User: A tryptophan sits between two histidines at this site on Endonuclease-3 from Halobacteriales. How do changes to a minibinder affect its fit there?

The target is MVRGTYTIVVNLPEPETLTVGSLGRQELPPGYYAYTGSAFGPGGFKRVDRHHELAVGERETRHWHIDYLLGDTAARIETVARSPEAEIECAVAREIAETAAVVVEGFGAADCDCPAHLHHHADRDELVAAARGAHDRHG

The starting binder is NALLERLLRRRNRRIFRRMMRKFSQYLDEDEFEKVLDQFARQNGVMMDEPMTEEELEKFVQLLLEAYEKKKKEEENQ

This is the structural model for those sequences.
């Protein structure tokens, strides 16, 4: 069982309206989103497999904010960056925020002072580079 | 006041995370997913949102119950 921190980059091809638990109704612009999370629970990085299942409609449960983005929109996972054995979720999210914008305050950020752990950018390559760079520098 | 409420929510989140990590050695993904599903049905709370002390206690109790059930099943095999 391999554990660590990860970032997934997803494409949202059309604007979407999404209700995300107590965060309420959110308007999501199209483009690319980087979600940074921790895989220290049961199964370790199999949590990323769970994300893929949600994205393709093979899982119906919604327990985390990210589950709604993946399962209830047309979002598709483009790439995944992983840092095995590193607890760097907040550090990675802060660095990605230097390049990308917060659209949903509080999204996935229960465990730290970050405004959110979901970040939006219109440009795929800029966001992927930011995510990979953050993992290279902190991982 | 708002500062105190924020600090208490952070404390509850730390405890929640610690309990998830502790129980990851004893429960598999399917067993843990069942606990999350039962907790969400009973309380209507997302796992990455603030929890009251009562909600956190209910979550921990559900984890303990799942662990004890697993131990009984292993003893009866």
């Amino acid at each position: 069982m391999v554990r660590g921190t990860y970032t997934i980059v997803v494409n949202l091809p059309e604007p979407e309206t999404l209700t995300v638990g107590s965060l309420g109704r959110q308007e999501l612009p199209p483009g690319y989103y980087a979600y940074t999370g921790s895989a220290f629970g049961p199964g370790g990085f199999k949590r990323v497999d769970r994300h893929h299942e949600l994205a393709v409609g093979e899982r119906e449960t919604r327990h985390w904010h990210i589950d709604y983005l993946l399962g209830d929109t047309a979002a598709r996972i483009e790439t995944v960056a992983r840092s095995p054995e590193a607890e760097i979720e907040c550090a990675v999210a802060r660095e990605i925020a230097e390049t990308a914008a917060v659209v949903v305050e509080g999204f996935g950020a229960a465990d730290c002072d970050c405004p959110a752990h979901l970040h939006h950018h219109a440009d795929r390559d800029e966001l992927v580079a930011a995510a990979r760079g953050a993992h290279d520098r902190h991982g | 006041n708002a500062l105190l409420e924020r600090l208490l929510r952070r404390r509850n989140r730390r405890i929640f995370r610690r309990m998830m990590r502790k129980f990851s050695q004893y429960l598999d993904e399917d067993e843990f997913e069942k606990v999350l599903d039962q907790f969400a049905r009973q309380n209507g709370v997302m796992m990455d949102e603030p929890m009251t002390e009562e909600e956190l206690e209910k979550f921990v109790q559900l984890l303990l119950e799942a662990y004890e059930k697993k131990k009984k099943e292993e003893e009866n095999q």

What happens with M to L at position 46?

Reply: All structures here are predicted, and the outcomes come from evaluating their interfaces, not from measurement. Changed residues are the binder's and their partners the target's.

M46, in a binder loop, lies against H63, W64, H65 and Y68. The change is predicted to be advantageous, giving a new working design. Leucine trades W64 for G21, and its compact branch may fit this spot better.

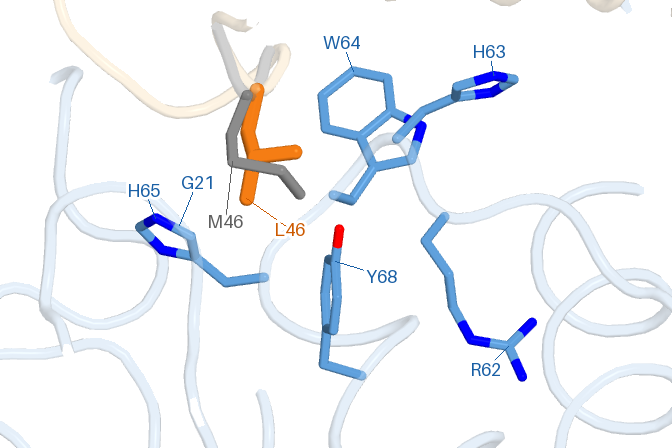
M to L at position 46 near target G21, H63, H65 and Y68, with the old side chain gray, the new orange and the target blue. Dashes in these pictures mark polar contacts in a single prediction; a bond that most other predictions lack is treated as absent in the text.

User: M to R at position 20, with L to V at 27?

Reply: M20 rests on G41 and W64, while L27 grazes P42. Predicted affinity decreases sharply, and no reliable pose emerges. A charge on that largely nonpolar patch may be responsible, though the changes are not separated.

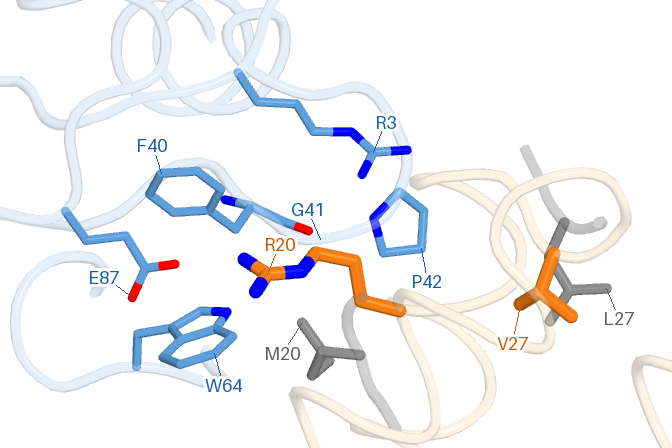
Changes at 20 and 27, overlaid on the earlier pose near target G41, P42 and W64.

User: E to F at position 33?

Reply: E33, on the second helix, forms salt bridges with R50 and R59 and hydrogen bonds with T61 and H63. The change is predicted to be very damaging. The binder finds no convincing placement, probably because phenylalanine cannot supply those polar links.

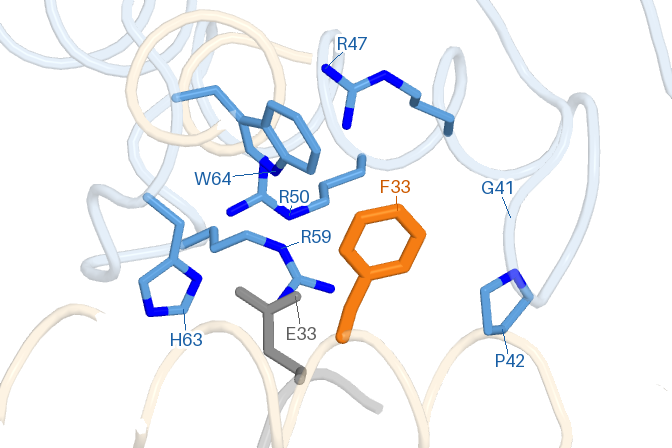
E to F at 33, overlaid on the earlier pose near target R50 and R59.

User: R to E at position 17, L to I at 27, E to T at 33 and L to I at 36?

Reply: R17 pairs with D111, L27 skims P42, E33 bridges both arginines and L36 touches H63. The modelled interaction gets much weaker. The isoleucines keep their contacts, but T33 has no stable partner and E17 sits near the similarly charged D111. Both disrupted pairings plausibly contribute.

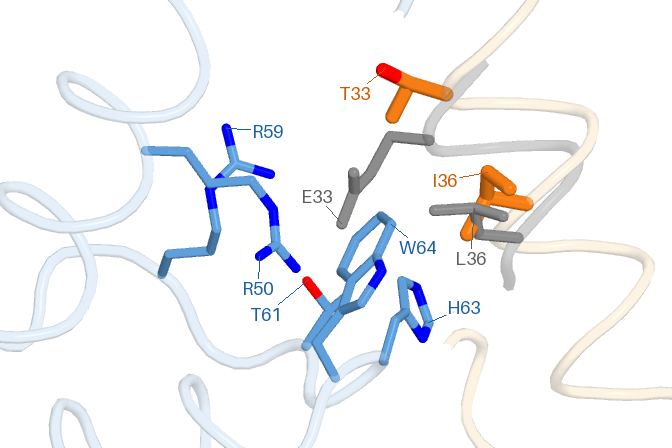
Changes at 33 and 36 near target R50, R59 and H63.

User: F to L at position 16, D to A at 28, L to Y at 46 and D to E at 48?

Reply: F16 contacts W64, D28 brushes P42, and L46 meets G21, H63, H65 and Y68. D48 touches W64, H65 and G108 and hydrogen-bonds to the H65 backbone. This variant is predicted to bind far worse. L16 and Y46 make no lasting contact and E48 loses the backbone bond, so the cost may be shared.

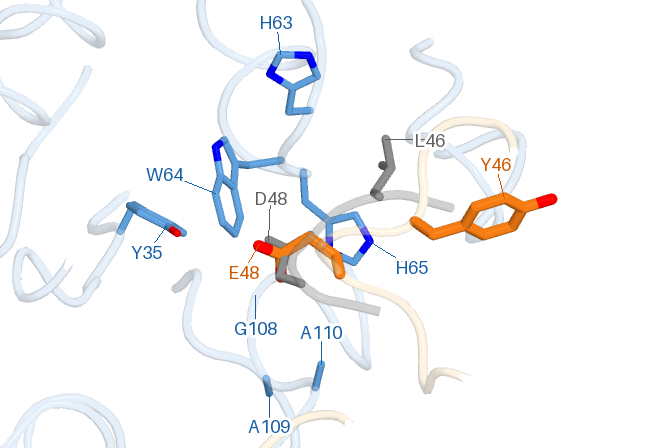
Changes at 46 and 48 near target H63, W64 and H65.

User: D to E at position 37, with E to Y at 49?

Reply: D37 hydrogen-bonds to H63, and E49 to S22 and H65. The pair is predicted to be very harmful, leaving no dependable pose. A bulky ring may disrupt the bonds at 49, but neither change is isolated.

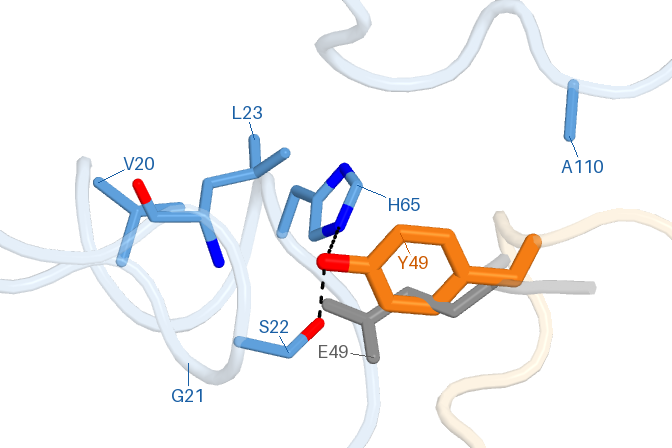
E to Y at 49 near target S22 and H65.

User: E to D at position 33?

Reply: E33 links R50, R59, T61 and H63. Predicted affinity decreases. Aspartate keeps only the R59 bridge, suggesting that reach matters as well as charge.

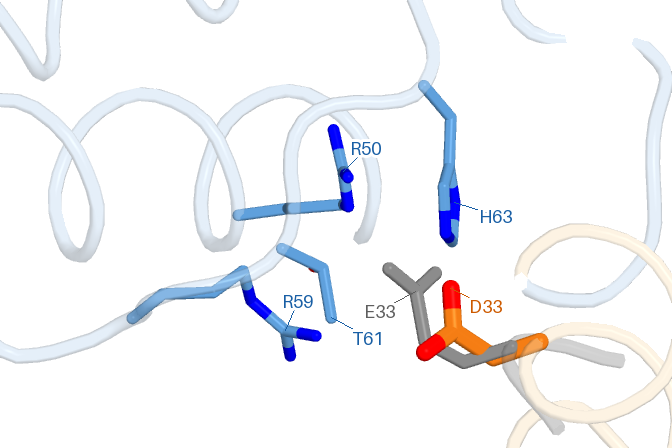
E to D at 33 near target R50, R59, T61 and H63.

User: S to N at position 24, with L to A at 36?

Reply: S24 sits against G41 and P42, and L36 against H63. The modelled interaction gets weaker. N24 keeps only P42, A36 still touches H63, and the binder shifts, pulling its R21 from F40 and E87. Asparagine may be too large for this close approach.

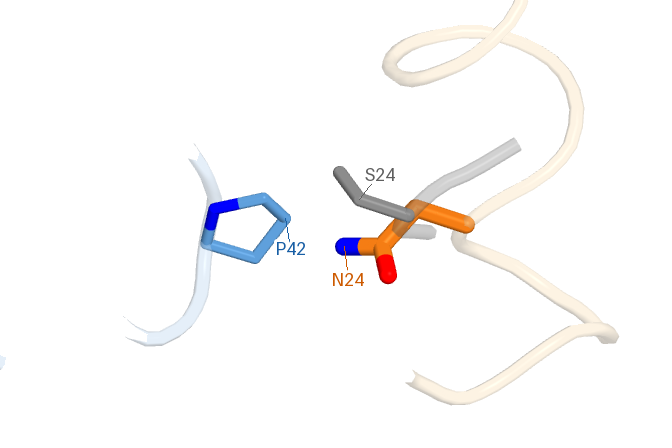
S to N at 24 beside target P42, with the old binder overlaid on the new pose.

User: S to A at position 24, with E to D at 49?

Reply: S24 touches G41 and P42, while E49 bonds to S22 and H65. Predicted affinity increases greatly, and this becomes the working design. A24 keeps both contacts, and D49 keeps the bonds while adding G21. Binder R17 also switches from D111 to E89. Smaller side chains may seat more snugly, though neither earns the credit alone.

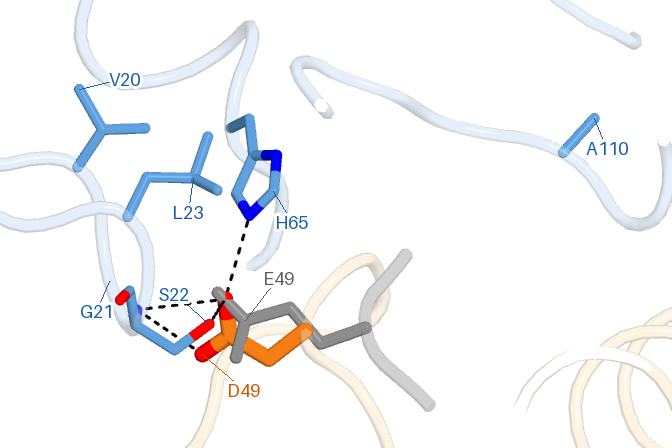
E to D at 49 near target G21, S22 and H65.

User: E to D at position 29, F to I at 32, M to P at 47 and D to E at 49?

Reply: E29 pairs with R59, F32 touches P42, and D49 bonds to S22 and H65. M47 lies on H63 and W64, bonding backbone to backbone with H63. The set is predicted to be severely damaging, with no trustworthy pose. Proline lacks an amide hydrogen and restricts the backbone, making it one plausible cause.

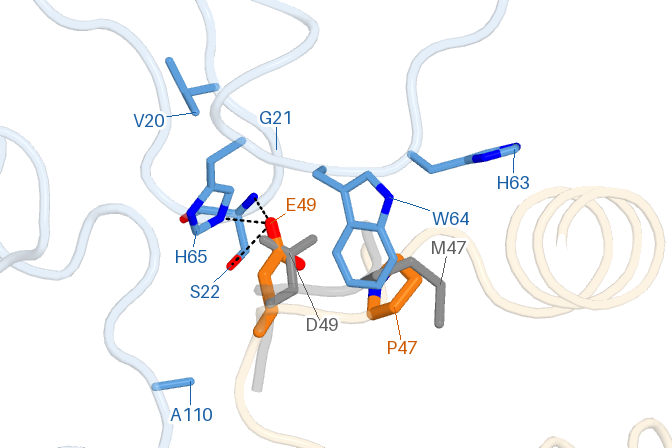
Changes at 47 and 49 near target S22, H63 and H65.

User: R to F at position 13, with E to D at 33?

Reply: R13 lies along A110 and D111, and E33 holds R50, R59, T61 and H63. The variant is predicted to bind much worse. F13 adds W64, but D33 loses R50 and T61. Aspartate's earlier cost on its own makes it the likelier cause.

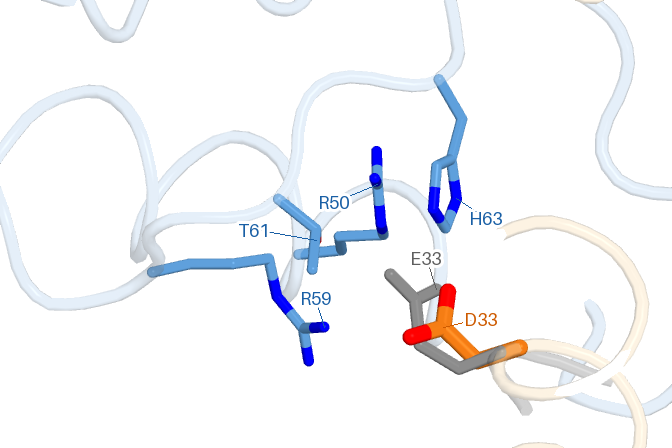
E to D at 33 near target R50, R59 and T61.

User: R to N at position 17, L to K at 46, D to S at 48 and D to N at 49?

Reply: R17 pairs with E89, while the three loop residues all contact H65 and its surroundings. Predicted affinity decreases steeply, and no clear pose forms. Removing both loop acids while putting a charge at 46 probably unsettles that grip.

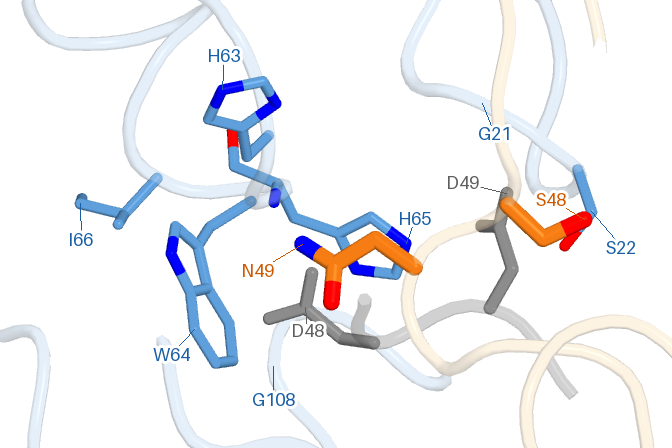
Changes at 48 and 49, overlaid on the earlier pose near target S22 and H65.

User: M to E at position 20?

Reply: M20 covers G41, P42 and W64. The modelled interaction gets far weaker. Glutamate retains only G41, suggesting that this patch wants an uncharged, greasy partner.

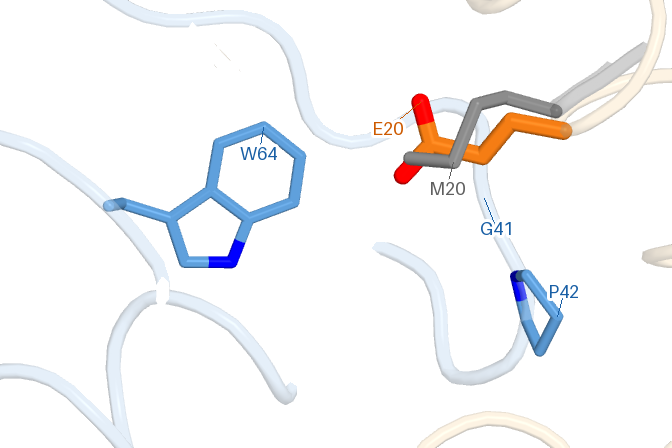
M to E at 20 near target G41, P42 and W64.

User: M to L at position 47?

Reply: M47 touches H63 and W64 and makes the backbone bond to H63. Leucine is predicted to be highly harmful. It keeps those contacts, so they do not explain the result. Elsewhere, binder F16 leaves W64 and binder E33 loses both salt bridges, perhaps because branching nudges the binder.

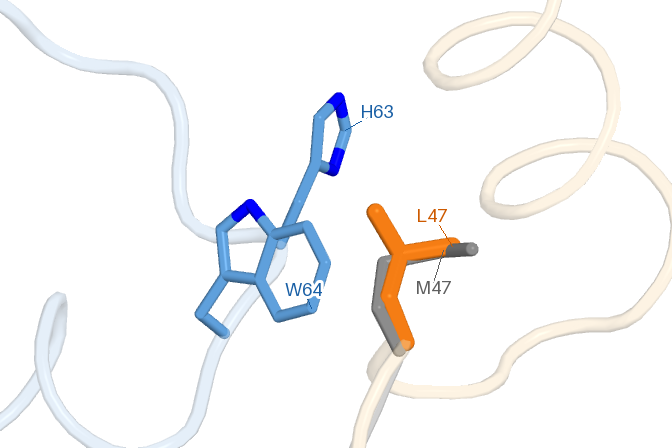
M to L at 47 beside target H63 and W64.

User: R to Q at position 21, D to S at 37, L to Q at 46 and D to E at 49?

Reply: R21 lies on F40 and pairs with E87, D37 bonds to H63, L46 nestles by H65 and Y68, and D49 meets G21, S22 and H65. This combination is predicted to bind worse. Q21 swaps the salt bridge for a hydrogen bond, S37 hardly makes contact, Q46 disengages and E49 loses G21. These losses may add up.

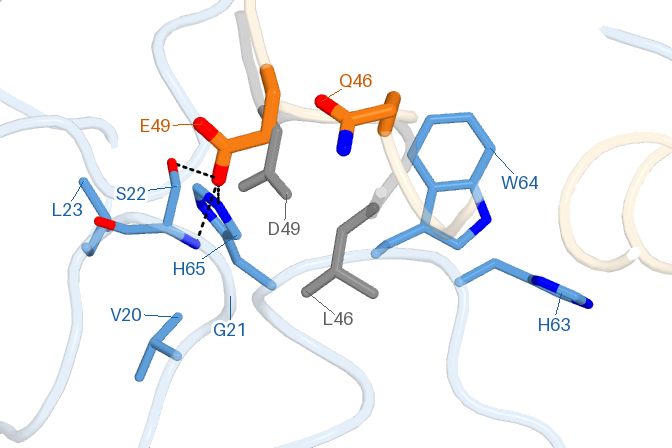
Changes at 46 and 49 near target G21, S22 and H65.

User: R to H at position 21?

Reply: R21 contacts F40 and bridges to E87. The change is predicted to be damaging. Histidine touches both and hydrogen-bonds to E87, but being mostly neutral, it probably cannot replace the charge pairing.

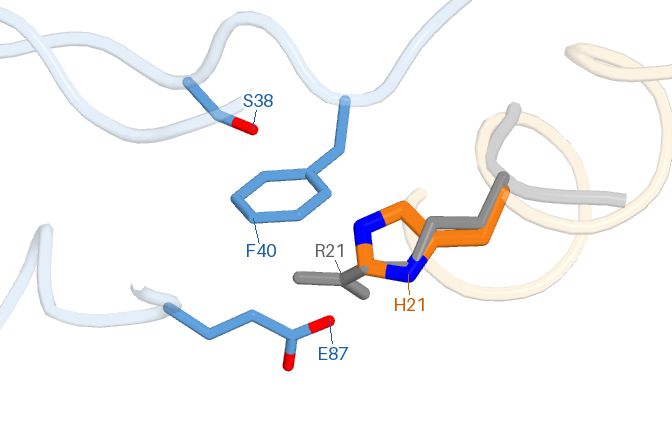
R to H at 21 near target F40 and E87.

User: F to Y at position 16?

Reply: F16 leans on W64. Predicted affinity decreases markedly. Tyrosine holds no consistent contact, and binder R17 loses E89. The added hydroxyl may be hard to accommodate.

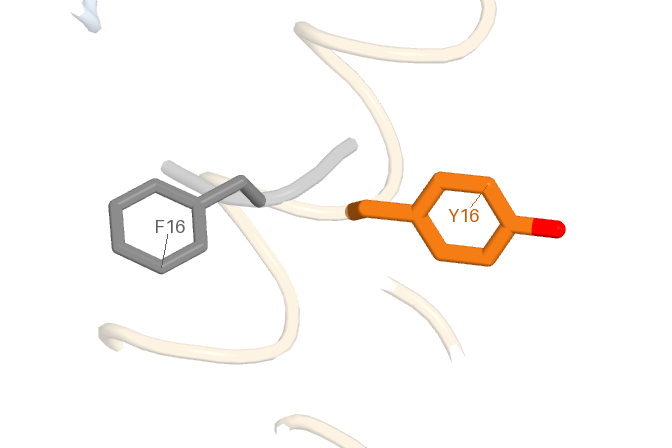
F to Y at 16, with the old binder overlaid on the new pose and no target residue close enough to draw.

User: R to L at position 21?

Reply: R21 engages F40 and E87. With leucine, the modelled interaction gets weaker. It only grazes F40 and loses E87, again pointing to a need for length and positive charge.

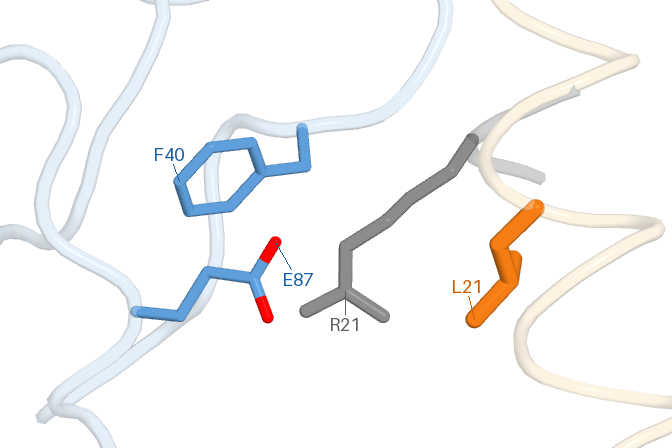
R to L at 21 near target F40 and E87.

User: R to F at position 13, F to M at 16, E to A at 29 and L to Q at 64?

Reply: R13 touches A110 and D111, F16 touches W64, and E29 pairs with R59. Binder L64 has no regular partner. Together the changes are predicted to be helpful and are carried forward. F13 lies on A109 and A110, M16 keeps W64, A29 meets K46, and Q64 stays off the interface. Better nonpolar packing may explain the gain, but no change is isolated.

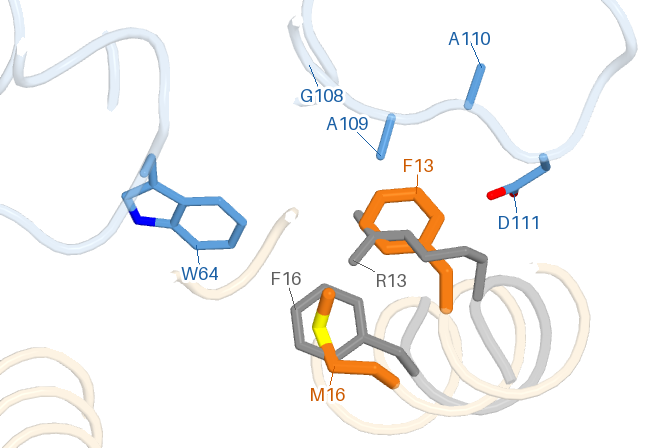
Changes at 13 and 16 near target W64, A109 and A110.

User: Which design is best overall?

Reply: That last variant, which is predicted to bind far better than the start and has a confidently modelled interface: NALLERLLRRRNFRIMRRMMRKFAQYLDADEFEKVLDQFARQNGVLMDDPMTEEELEKFVQLLQEAYEKKKKEEENQ

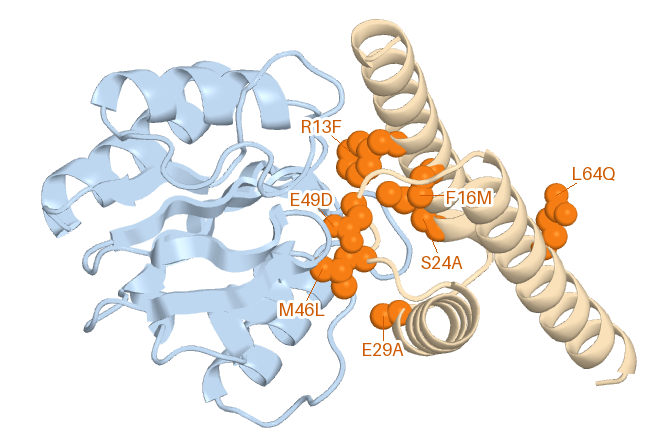
The final complex, with the target pale blue, the binder pale orange and side chains that differ from the start as orange spheres.

User: What does this target want from a binder?

Reply: The predictions favor nonpolar cover for target G41, P42 and W64, with binder methionine at 20, phenylalanine or methionine at 16, and a small residue at 24. Around target H63 and H65 they favor binder leucine at 46 and methionine at 47, with aspartates at 48 and 49, although support for those acids comes from combined changes.

They also favor two charged anchors: binder E33 reaching target R50 and R59, and binder R21 pairing with target E87. They disfavor shortening or neutralizing either anchor, charge at 20, tyrosine at 16 and leucine at 47.